# A nanobody against a Rhizobiaceae Hpt domain

The target is an Hpt domain-containing protein from Rhizobiaceae. Hpt domains are helical bundles best known for passing phosphoryl groups along signalling relays.

Target sequence: MPAYAIAFNRPETECRMTSAERPIDFDHLARQTMGQKDLEAEVLRLFLRQARDCVRSIHASQGKDRVGIAHTLKGSARGIGAFNVADQAARLEEMPDDAERVEALCEAVVAVENFLLRLSR

The site is a mostly helical surface with a hydrophobic patch and polar borders. The binder is a nanobody (VHH), and both chains are numbered sequentially, without an antibody numbering scheme.

Starting binder: QVQLQESGGGLVQAGGSLRLSCAASGSVSDLFLVGWYRQAPGKQREFVAISLNPDTSYAGSVKGRFTISRDNAKNTVYLQMNSLEPEDTAVYYCNVQDGGYFYWGQGTQVTVSA

Predicted structure:
Amino acid sequence: MPAYAIAFNRPETECRMTSAERPIDFDHLARQTMGQKDLEAEVLRLFLRQARDCVRSIHASQGKDRVGIAHTLKGSARGIGAFNVADQAARLEEMPDDAERVEALCEAVVAVENFLLRLSR
Amino acid sequence: QVQLQESGGGLVQAGGSLRLSCAASGSVSDLFLVGWYRQAPGKQREFVAISLNPDTSYAGSVKGRFTISRDNAKNTVYLQMNSLEPEDTAVYYCNVQDGGYFYWGQGTQVTVSA
């Protein structure tokens, strides 16, 4: 889709996609950024950097240390509309040493990464 | 439910500095995405600064002059404004996201005289 279509791809009620296809809720992000597209891009860049750092730290830690990292990522993800990342972070927060939940969170972050790469030209 | 109270605005000469505060109260859990926005007379509200801890971003017109910061223990967000210009005159609003909800303050006036 051309860049113009991305700027208009968020009619609030007309298109809902799965989290794998749209890992960012752009209606939510637009409300946070007052519809300013350069700000949206900057918020997403900041989030991706933080998400990568959190995943790295989760792999290097265990137990209660992971709870704190997952908690931070959960809140940040909710702030930008990455709700599947937030959901998987919340699940890891509940069971920090569950390998399946670590993997699910990592996959959710990768989905955001891949989506953002498709948006970059 | 979160309530926001901005403070620190006022009248200042060009070249001066102000520090804005935004205290969050009520049922605050964690402040993650926080920001400052401004609205000059006759213009639309525009982004000034955001923080997605620990990272920050700024509008080009304020970069290098303004600094957003926060004290999560006090649930307070700050905007340090240096080298103020008359074009910075506006009502400044803080915005925070907590628990998936957006909250806005009432605004604080900043007036920069030549």
């Amino acid at each position: 889709m051309p860049a113009y279509a991305i700027a208009f791809n968020r009619p609030e009620t007309e298109c809902r996609m799965t989290s794998a296809e749209r890992p960012i809720d752009f209606d939510h992000l637009a409300r946070q950024t007052m519809g300013q597209k350069d700000l949206e891009a900057e918020v997403l860049r900041l989030f991706l950097r933080q998400a990568r750092d959190c995943v790295r730290s989760i792999h290097a830690s265990q137990g209660k240390d992971r709870v704190g990292i997952a908690h931070t990522l959960k809140g940040s993800a909710r702030g930008i509309g990455a709700f599947n990342v937030a959901d998987q972070a919340a699940r890891l927060e509940e069971m920090p040493d569950d390998a399946e939940r670590v993997e699910a969170l990592c996959e959710a972050v990768v989905a955001v990464e891949n989506f953002l790469l498709r948006l970059s030209r | 439910q979160v309530q926001l109270q901005e403070s620190g605005g006022g009248l200042v000469q060009a070249g001066g500095s102000l520090r804005l505060s935004c205290a969050a109260s009520g049922s605050v859990s964690d402040l993650f995405l926080v920001g400052w926005y401004r609205q000059a007379p006759g213009k639309q509200r525009e982004f000034v600064a955001i923080s997605l801890n620990p990272d920050t971003s700024y509008a080009g017109s304020v970069k290098g002059r303004f600094t957003i910061s926060r004290d999560n223990a006090k649930n307070t967000v700050y905007l340090q404004m240096n080298s103020l210009e008359p074009e910075d005159t506006a009502v400044y609003y803080c915005n925070v996201q907590d628990g998936g909800y957006f909250y806005w303050g009432q605004g604080t006036q900043v007036t920069v005289s030549a």

All structures and binding effects described here are inferred by computation, not measured.

At the start, the binder's CDR2 residues I50 and L52 cover the target's L39, V43, L46 and F47. In CDR1, D30 hydrogen-bonds to target H71, and F32 lies on target T72, G75 and S76. CDR3 reaches target H28, R31, Q32 and G79, while the framework meets target M34, Q36 and L39. Each variant changes the binder and is compared with the working design, the best one so far.

## CDR2 and the hydrophobic patch

In terms of predicted binding, the combination I50L, N53R, S57Y and G100S is far inferior to the starting design. It yields no reliable pose. The changes disturb I50's packing and replace S57, a hydrogen-bond partner of target E42, with a bulky ring, but their effects cannot be separated.

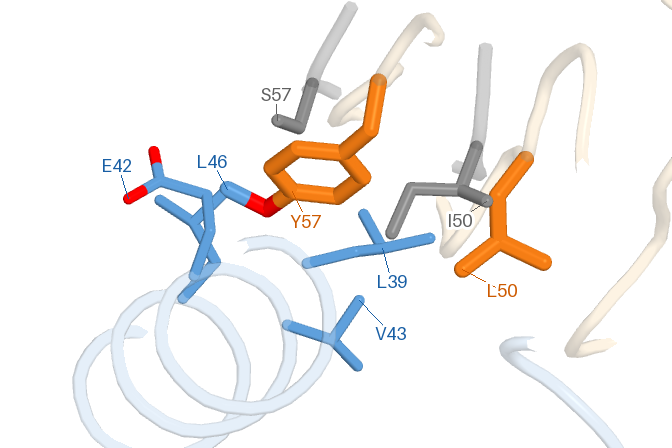
Binder changes S57Y and I50L near target L39, E42, V43 and L46, with old side chains gray, new ones orange and target residues blue. Each close-up shows one of several predicted models, with close polar atoms joined by dashes; the text goes by what most predictions agree on, which may be fewer bonds.

The variant with D55E and F102D is predicted to be a much weaker binder and cannot be placed confidently. D55 originally touches target L46, and F102 rests against target H28, R31 and Q32. Exchanging that ring for a small charged group plausibly costs packing, though D55E may contribute.

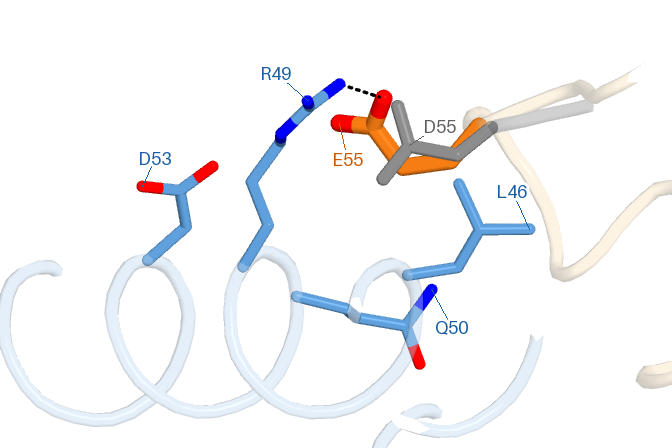
D55E beside target L46, R49, Q50 and D53.

For F32T, I50W, N95H and Q97S together, computed binding is far lower, with no dependable pose. Side chains shrink where they met the target's T72–G79 stretch, while a large indole replaces I50 over the patch. Lost packing and crowding are both possible causes.

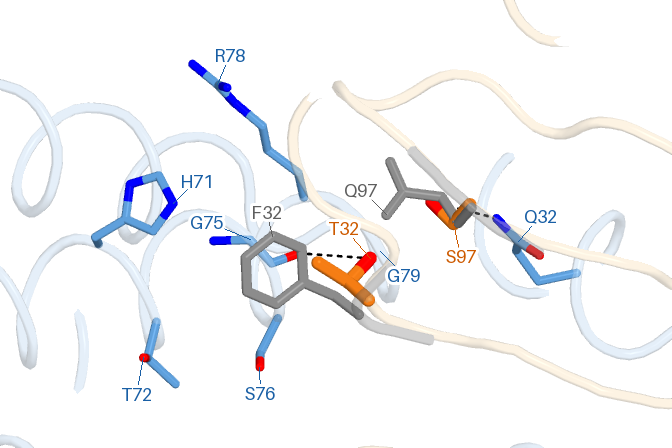
F32T and Q97S near target H71, T72, G75, S76 and G79.

A variant carrying L52F, T56I, S57Y and F102W is expected to bind more loosely than the working design. Every change adds bulk, including at L52, which sits against target L46, F47 and S76. Without a trustworthy pose, none can be singled out.

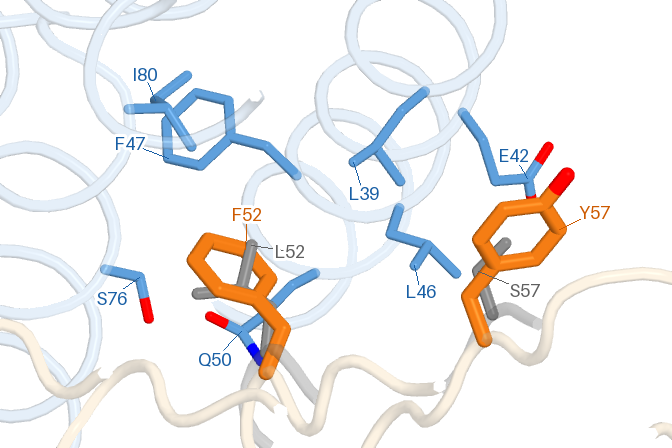
L52F and S57Y near target E42, L46, F47, Q50 and S76.

With L52D alone, the predicted complex weakens greatly and loses its defined arrangement. Aspartate resembles leucine in shape, but burying its charge against target L46 and F47 would mean shedding water without gaining a partner. Position 52 therefore appears to need a nonpolar side chain.

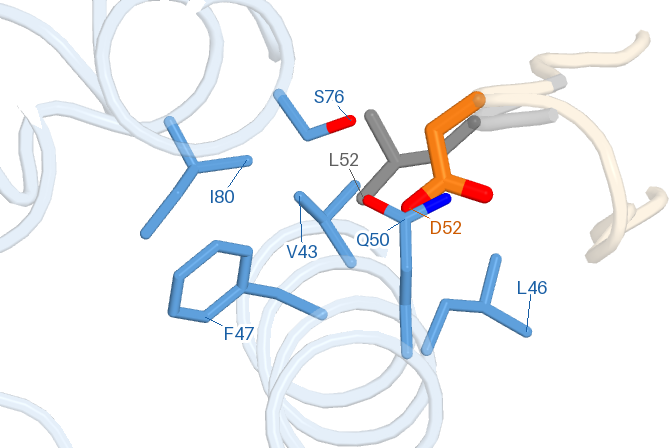
L52D, laid onto the earlier design's pose, among target V43, L46, F47, Q50 and S76.

## CDR1 and its CDR2 neighbours

D30Y, in CDR1, disfavors binding in the model. The aspartate packs against target H71 and hydrogen-bonds to it, whereas the tyrosine finds no lasting partner. Binder Q97 gains a hydrogen bond to the backbone of target G75, but binder Y37 loses one to that of target Q32. A short polar group seems to suit H71 better than a ring.

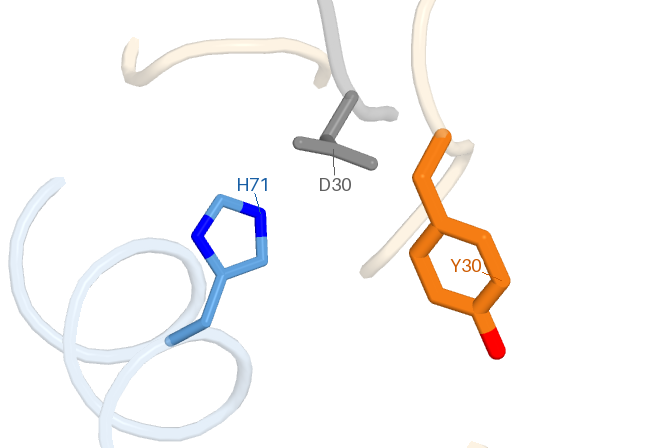
D30Y beside target H71.

F32Y with L52F gives a binder predicted to be inferior to the working design. Y32 keeps target T72 and G75 but loses S76, while F52 retains the leucine's partners and adds target Q50. The binder shifts, and its L33 and Y37 give up contacts with target Q32. The larger residues may fit only at the expense of contacts elsewhere.

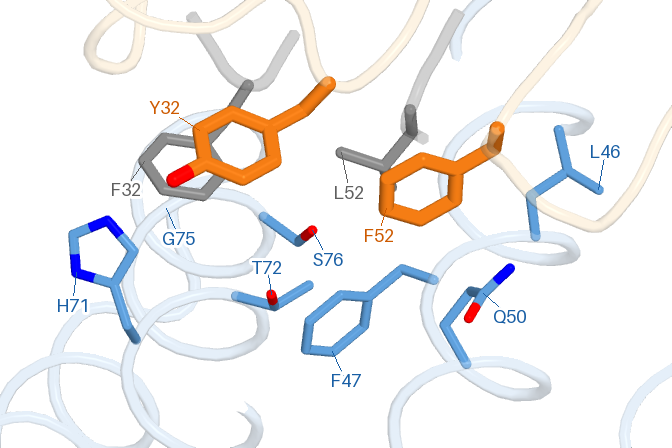
L52F and F32Y near target L46, F47, Q50, T72, G75 and S76.

The variant with F32M and S57A is a weaker binder by prediction, and its pose is uncertain. Alanine cannot make serine's hydrogen bond to target E42, and a flexible chain replaces the ring over target G75. Either could matter.

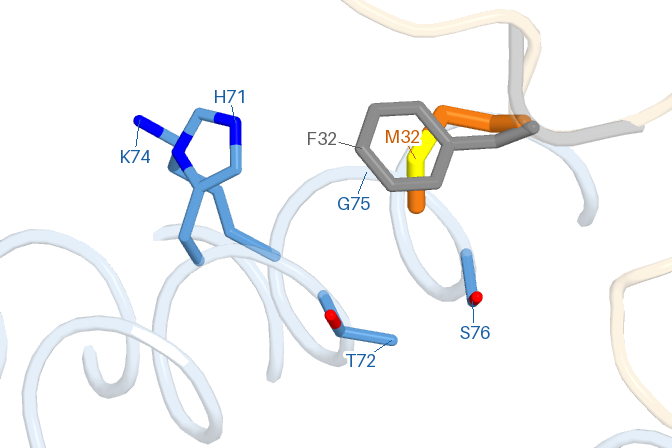
F32M, laid onto the earlier design's pose, near target H71, T72, G75 and S76.

For I50F alone, predicted binding is much lower, and no convincing pose emerges. Isoleucine fits against target L39, V43 and L46. Since phenylalanine is also hydrophobic, the likely problem is size or shape. The starting sequence remains the working design.

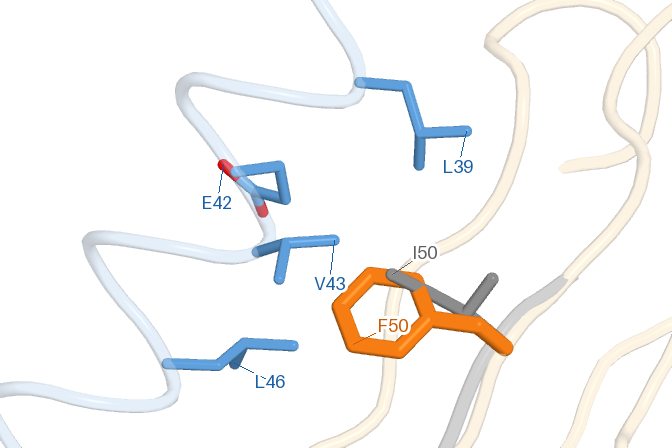
I50F, laid onto the earlier design's pose, against target L39, E42, V43 and L46.

## CDR3 and the surface around target G79

The pair S29D and G100V is expected to bind far more tightly than the working design. G100 only grazes target H28, whereas V100 packs against target R78, whose long side chain offers nonpolar surface. Binder L33 also gains target V43, and L52 gains target Q50, although Y37 loses its hydrogen bond to target Q32. Position 29 makes no stable contact before or after, so valine is the more visible contributor, but neither change is tested alone. Both are carried forward.

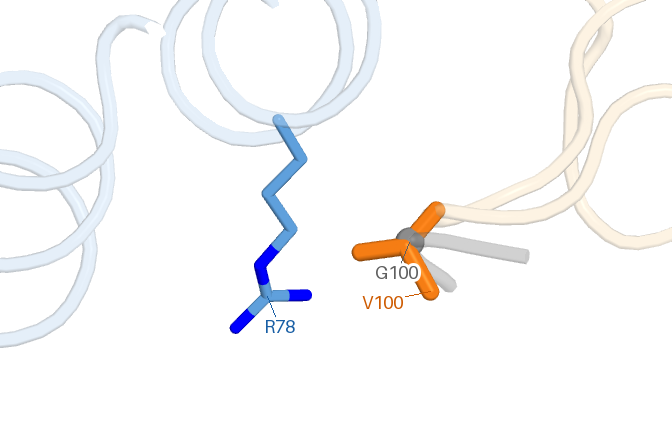
G100V beside target R78.

With D29N, L52R, S57Y and F102T, the modelled complex weakens sharply and has no reliable pose. Arginine brings charge to the hydrophobic patch, as L52D did, and threonine removes the ring lying on target Q32 and G79. The blame may be shared.

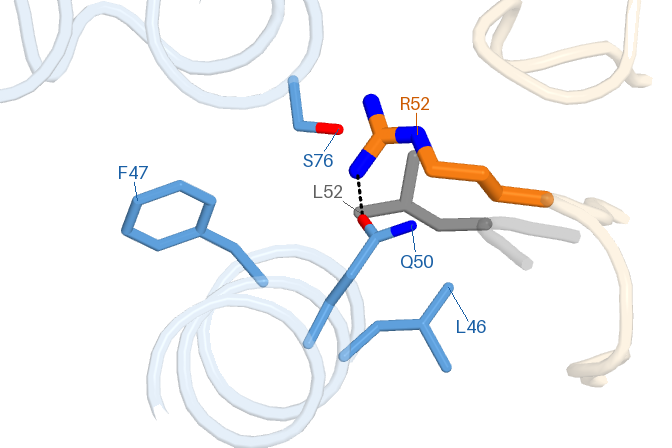
L52R near target L46, F47, Q50 and S76.

Together, F32M, L52I, T56A and Q97E strongly disfavor predicted binding, leaving the pose unresolved. In the working design, Q97 hydrogen-bonds to the backbone of target G75. Glutamate lacks the amide's donor group, which may matter alongside the altered shapes at positions 32 and 52.

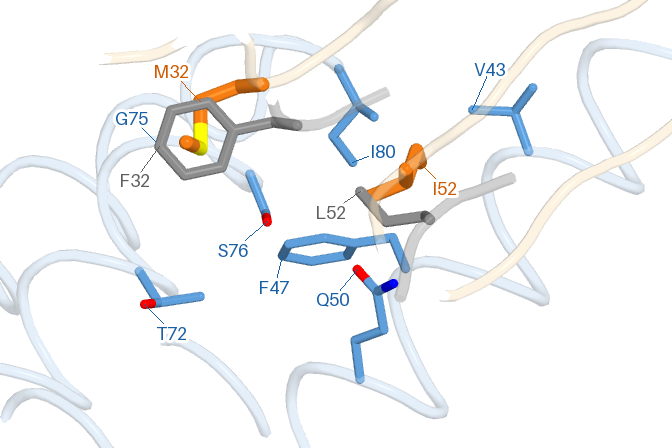
L52I and F32M near target V43, F47, Q50, T72, G75 and S76.

The combination D29L, F32L, Q97N and F102S is predicted to be far inferior to the working design. L32 keeps only target G75, and the shorter N97 leaves target G75 and G79 to hydrogen-bond with target Q32. S102 makes little contact, and V100 loses target R78. CDR3 appears to lose much of its hold.

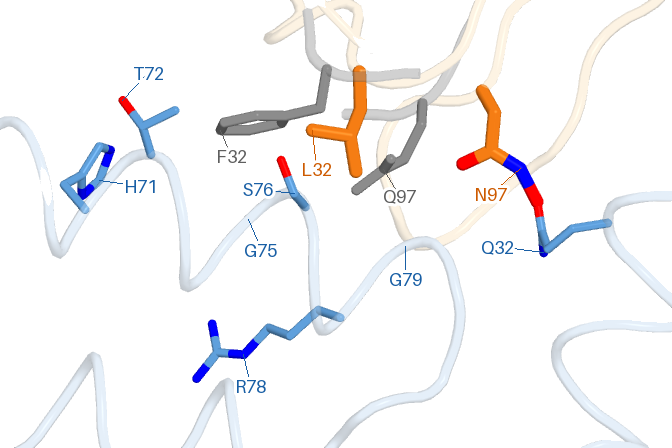
F32L and Q97N near target Q32, T72, G75, S76 and G79.

The F102W variant is predicted to be a stronger binder. Phenylalanine touches target Q32 and G79, and tryptophan extends this to target L29, T33, L39 and V43. Residue 102 also gains hydrogen bonds to target Q32 and the backbone of target G79. The indole's broad face and NH donor plausibly suit this mixed surface. The earlier loss with F102W involved three other changes and a different background; here it is isolated, and it joins the working design.

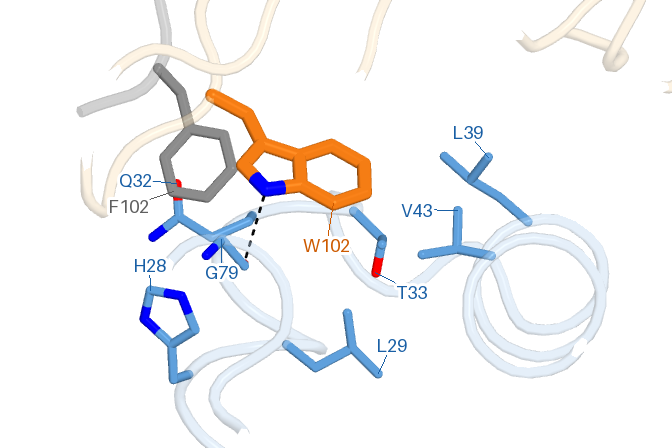
F102W among target H28, L29, Q32, T33, L39, V43 and G79.

For F32M, I50K, L52Y and W102L together, computed binding is far lower. The binder shifts, and positions 32, 50 and 52 all lose steady contact. L102 keeps just target T33 and V43, without the tryptophan's hydrogen bonds. New framework contacts from R45 to target M34 and Q36 apparently cannot compensate.

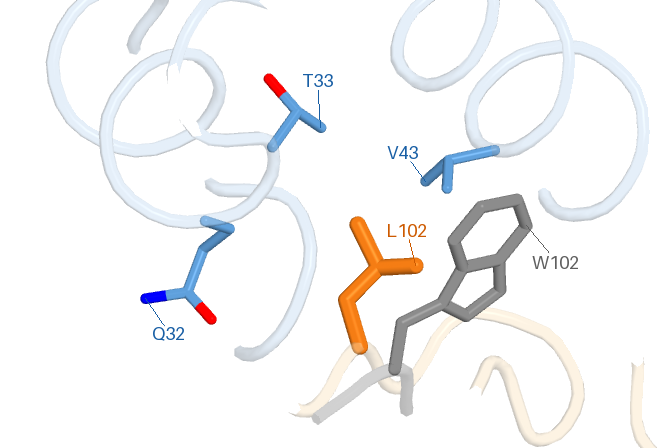
W102L near target Q32, T33 and V43, with the old binder laid onto the new pose.

Q97K with G99V is expected to bind much more loosely than the working design. Lysine loses the glutamine's hydrogen bond to target G75 and its packing on G79, while valine, like glycine, only brushes the target. Binder D30 also loses its bond to target H71. Room for larger side chains may be limited along this helix.

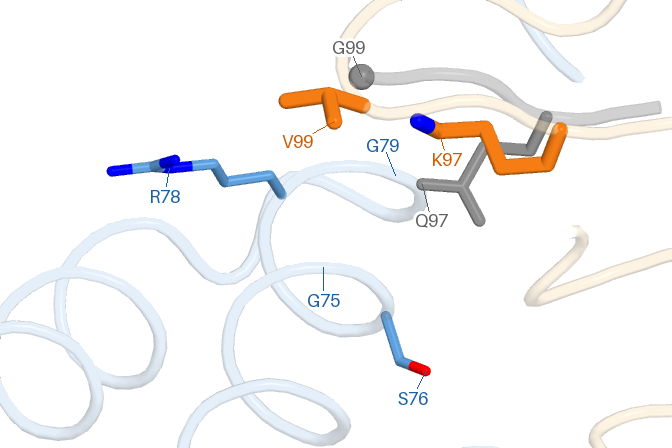
Q97K and G99V near target G75, S76, R78 and G79.

## The CDR2 turn near target R49 and Q50

With F32N, N53G, D55G and Y101T, the predicted complex strengthens. N32 touches target G75 and S76, where F32 had come to touch only G75. The glycines give up a backbone hydrogen bond to target Q50 and a salt bridge to target R49, but removing D55 also takes a negative charge away from target D53. T101 makes no steady contact, and binder D29 gains a hydrogen bond to target H71. Less repulsion and a more adaptable turn may help, though no change is isolated. All four enter the working design.

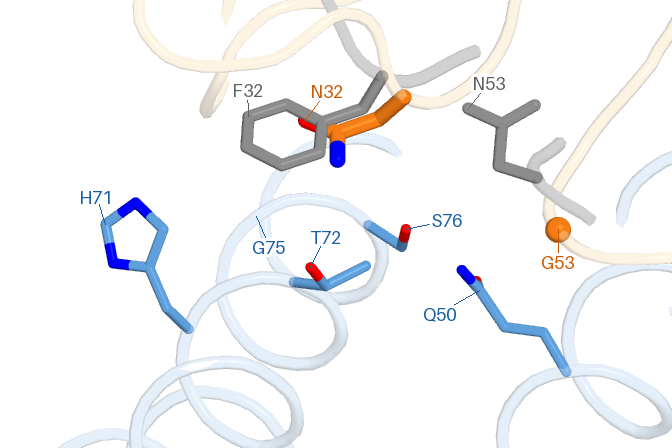
F32N and N53G near target Q50, H71, T72, G75 and S76.

D29V, G53Y, G55I and W102S together strongly disfavor binding in the model. Y53 and I55 add contacts with target L46, Q50 and T72, but the binder shifts and the hydrogen bonds from positions 29 and 30 to target H71 disappear. Serine retains almost none of the tryptophan's contacts, plausibly a major cost.

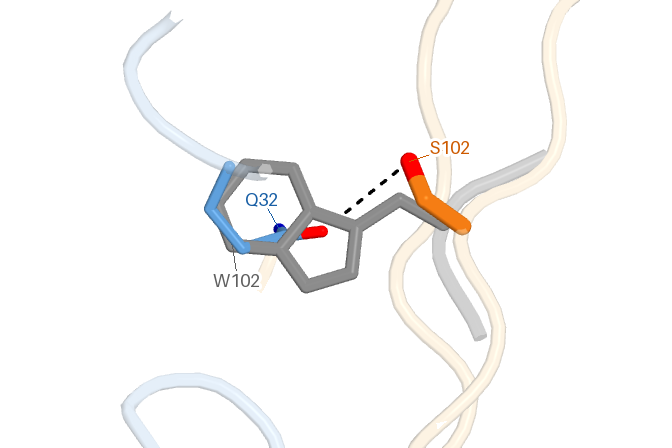
W102S beside target Q32, with the old binder laid onto the new pose.

In predicted binding, P54S is on par with the working design. Proline packs against target R49 and Q50, while serine only skims target R49 and D53, suggesting that this packing contributes little. The change is not kept.

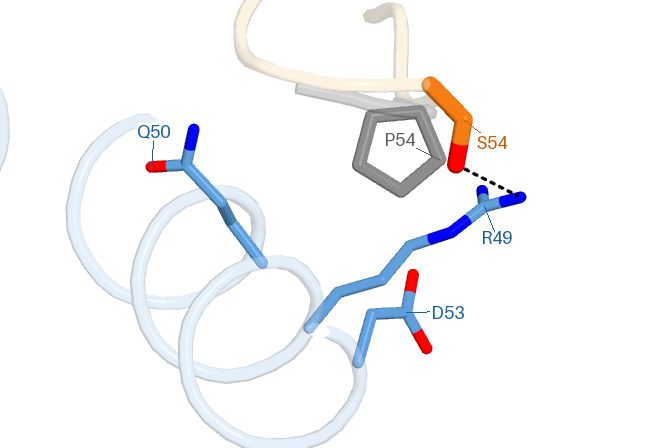
P54S near target R49, Q50 and D53.

## What the target asks of a binder

The best design carries S29D, F32N, N53G, D55G, G100V, Y101T and F102W. It is predicted to bind far better than the start, with a confidently modelled interface.

Final binder: QVQLQESGGGLVQAGGSLRLSCAASGSVDDLNLVGWYRQAPGKQREFVAISLGPGTSYAGSVKGRFTISRDNAKNTVYLQMNSLEPEDTAVYYCNVQDGVTWYWGQGTQVTVSA

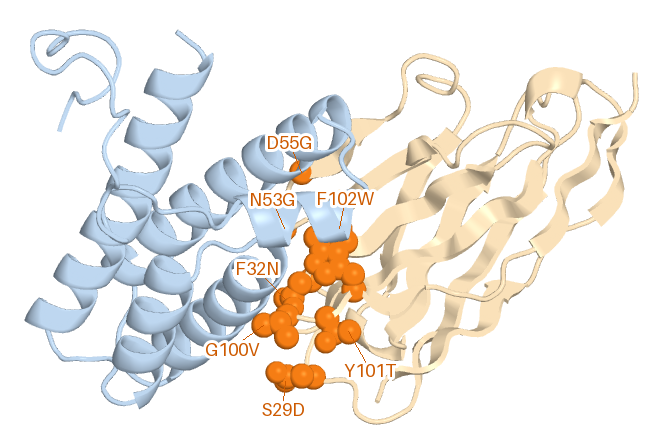
The final complex, with the target pale blue, the binder pale orange and side chains that differ from the start as orange spheres.

The predictions favor medium-sized aliphatic residues, the binder's I50 and L52, over target L39, V43, L46 and F47. They also favor tryptophan at binder position 102, spanning target Q32, T33, V43 and G79. Polar contacts border this core: binder D30 and D29 meet target H71, Q97 meets the backbone of target G75, and S57 meets target E42. Valine at 100, asparagine at 32 and glycines at 53 and 55 are favored only as parts of combinations, while position 54 tolerates serine.

The clearest changes to avoid, by prediction, are phenylalanine at binder position 50, aspartate at 52 and tyrosine at 30. Every variant that shrinks residue 102 or replaces S57 or Q97 also fares worse, although always alongside other changes.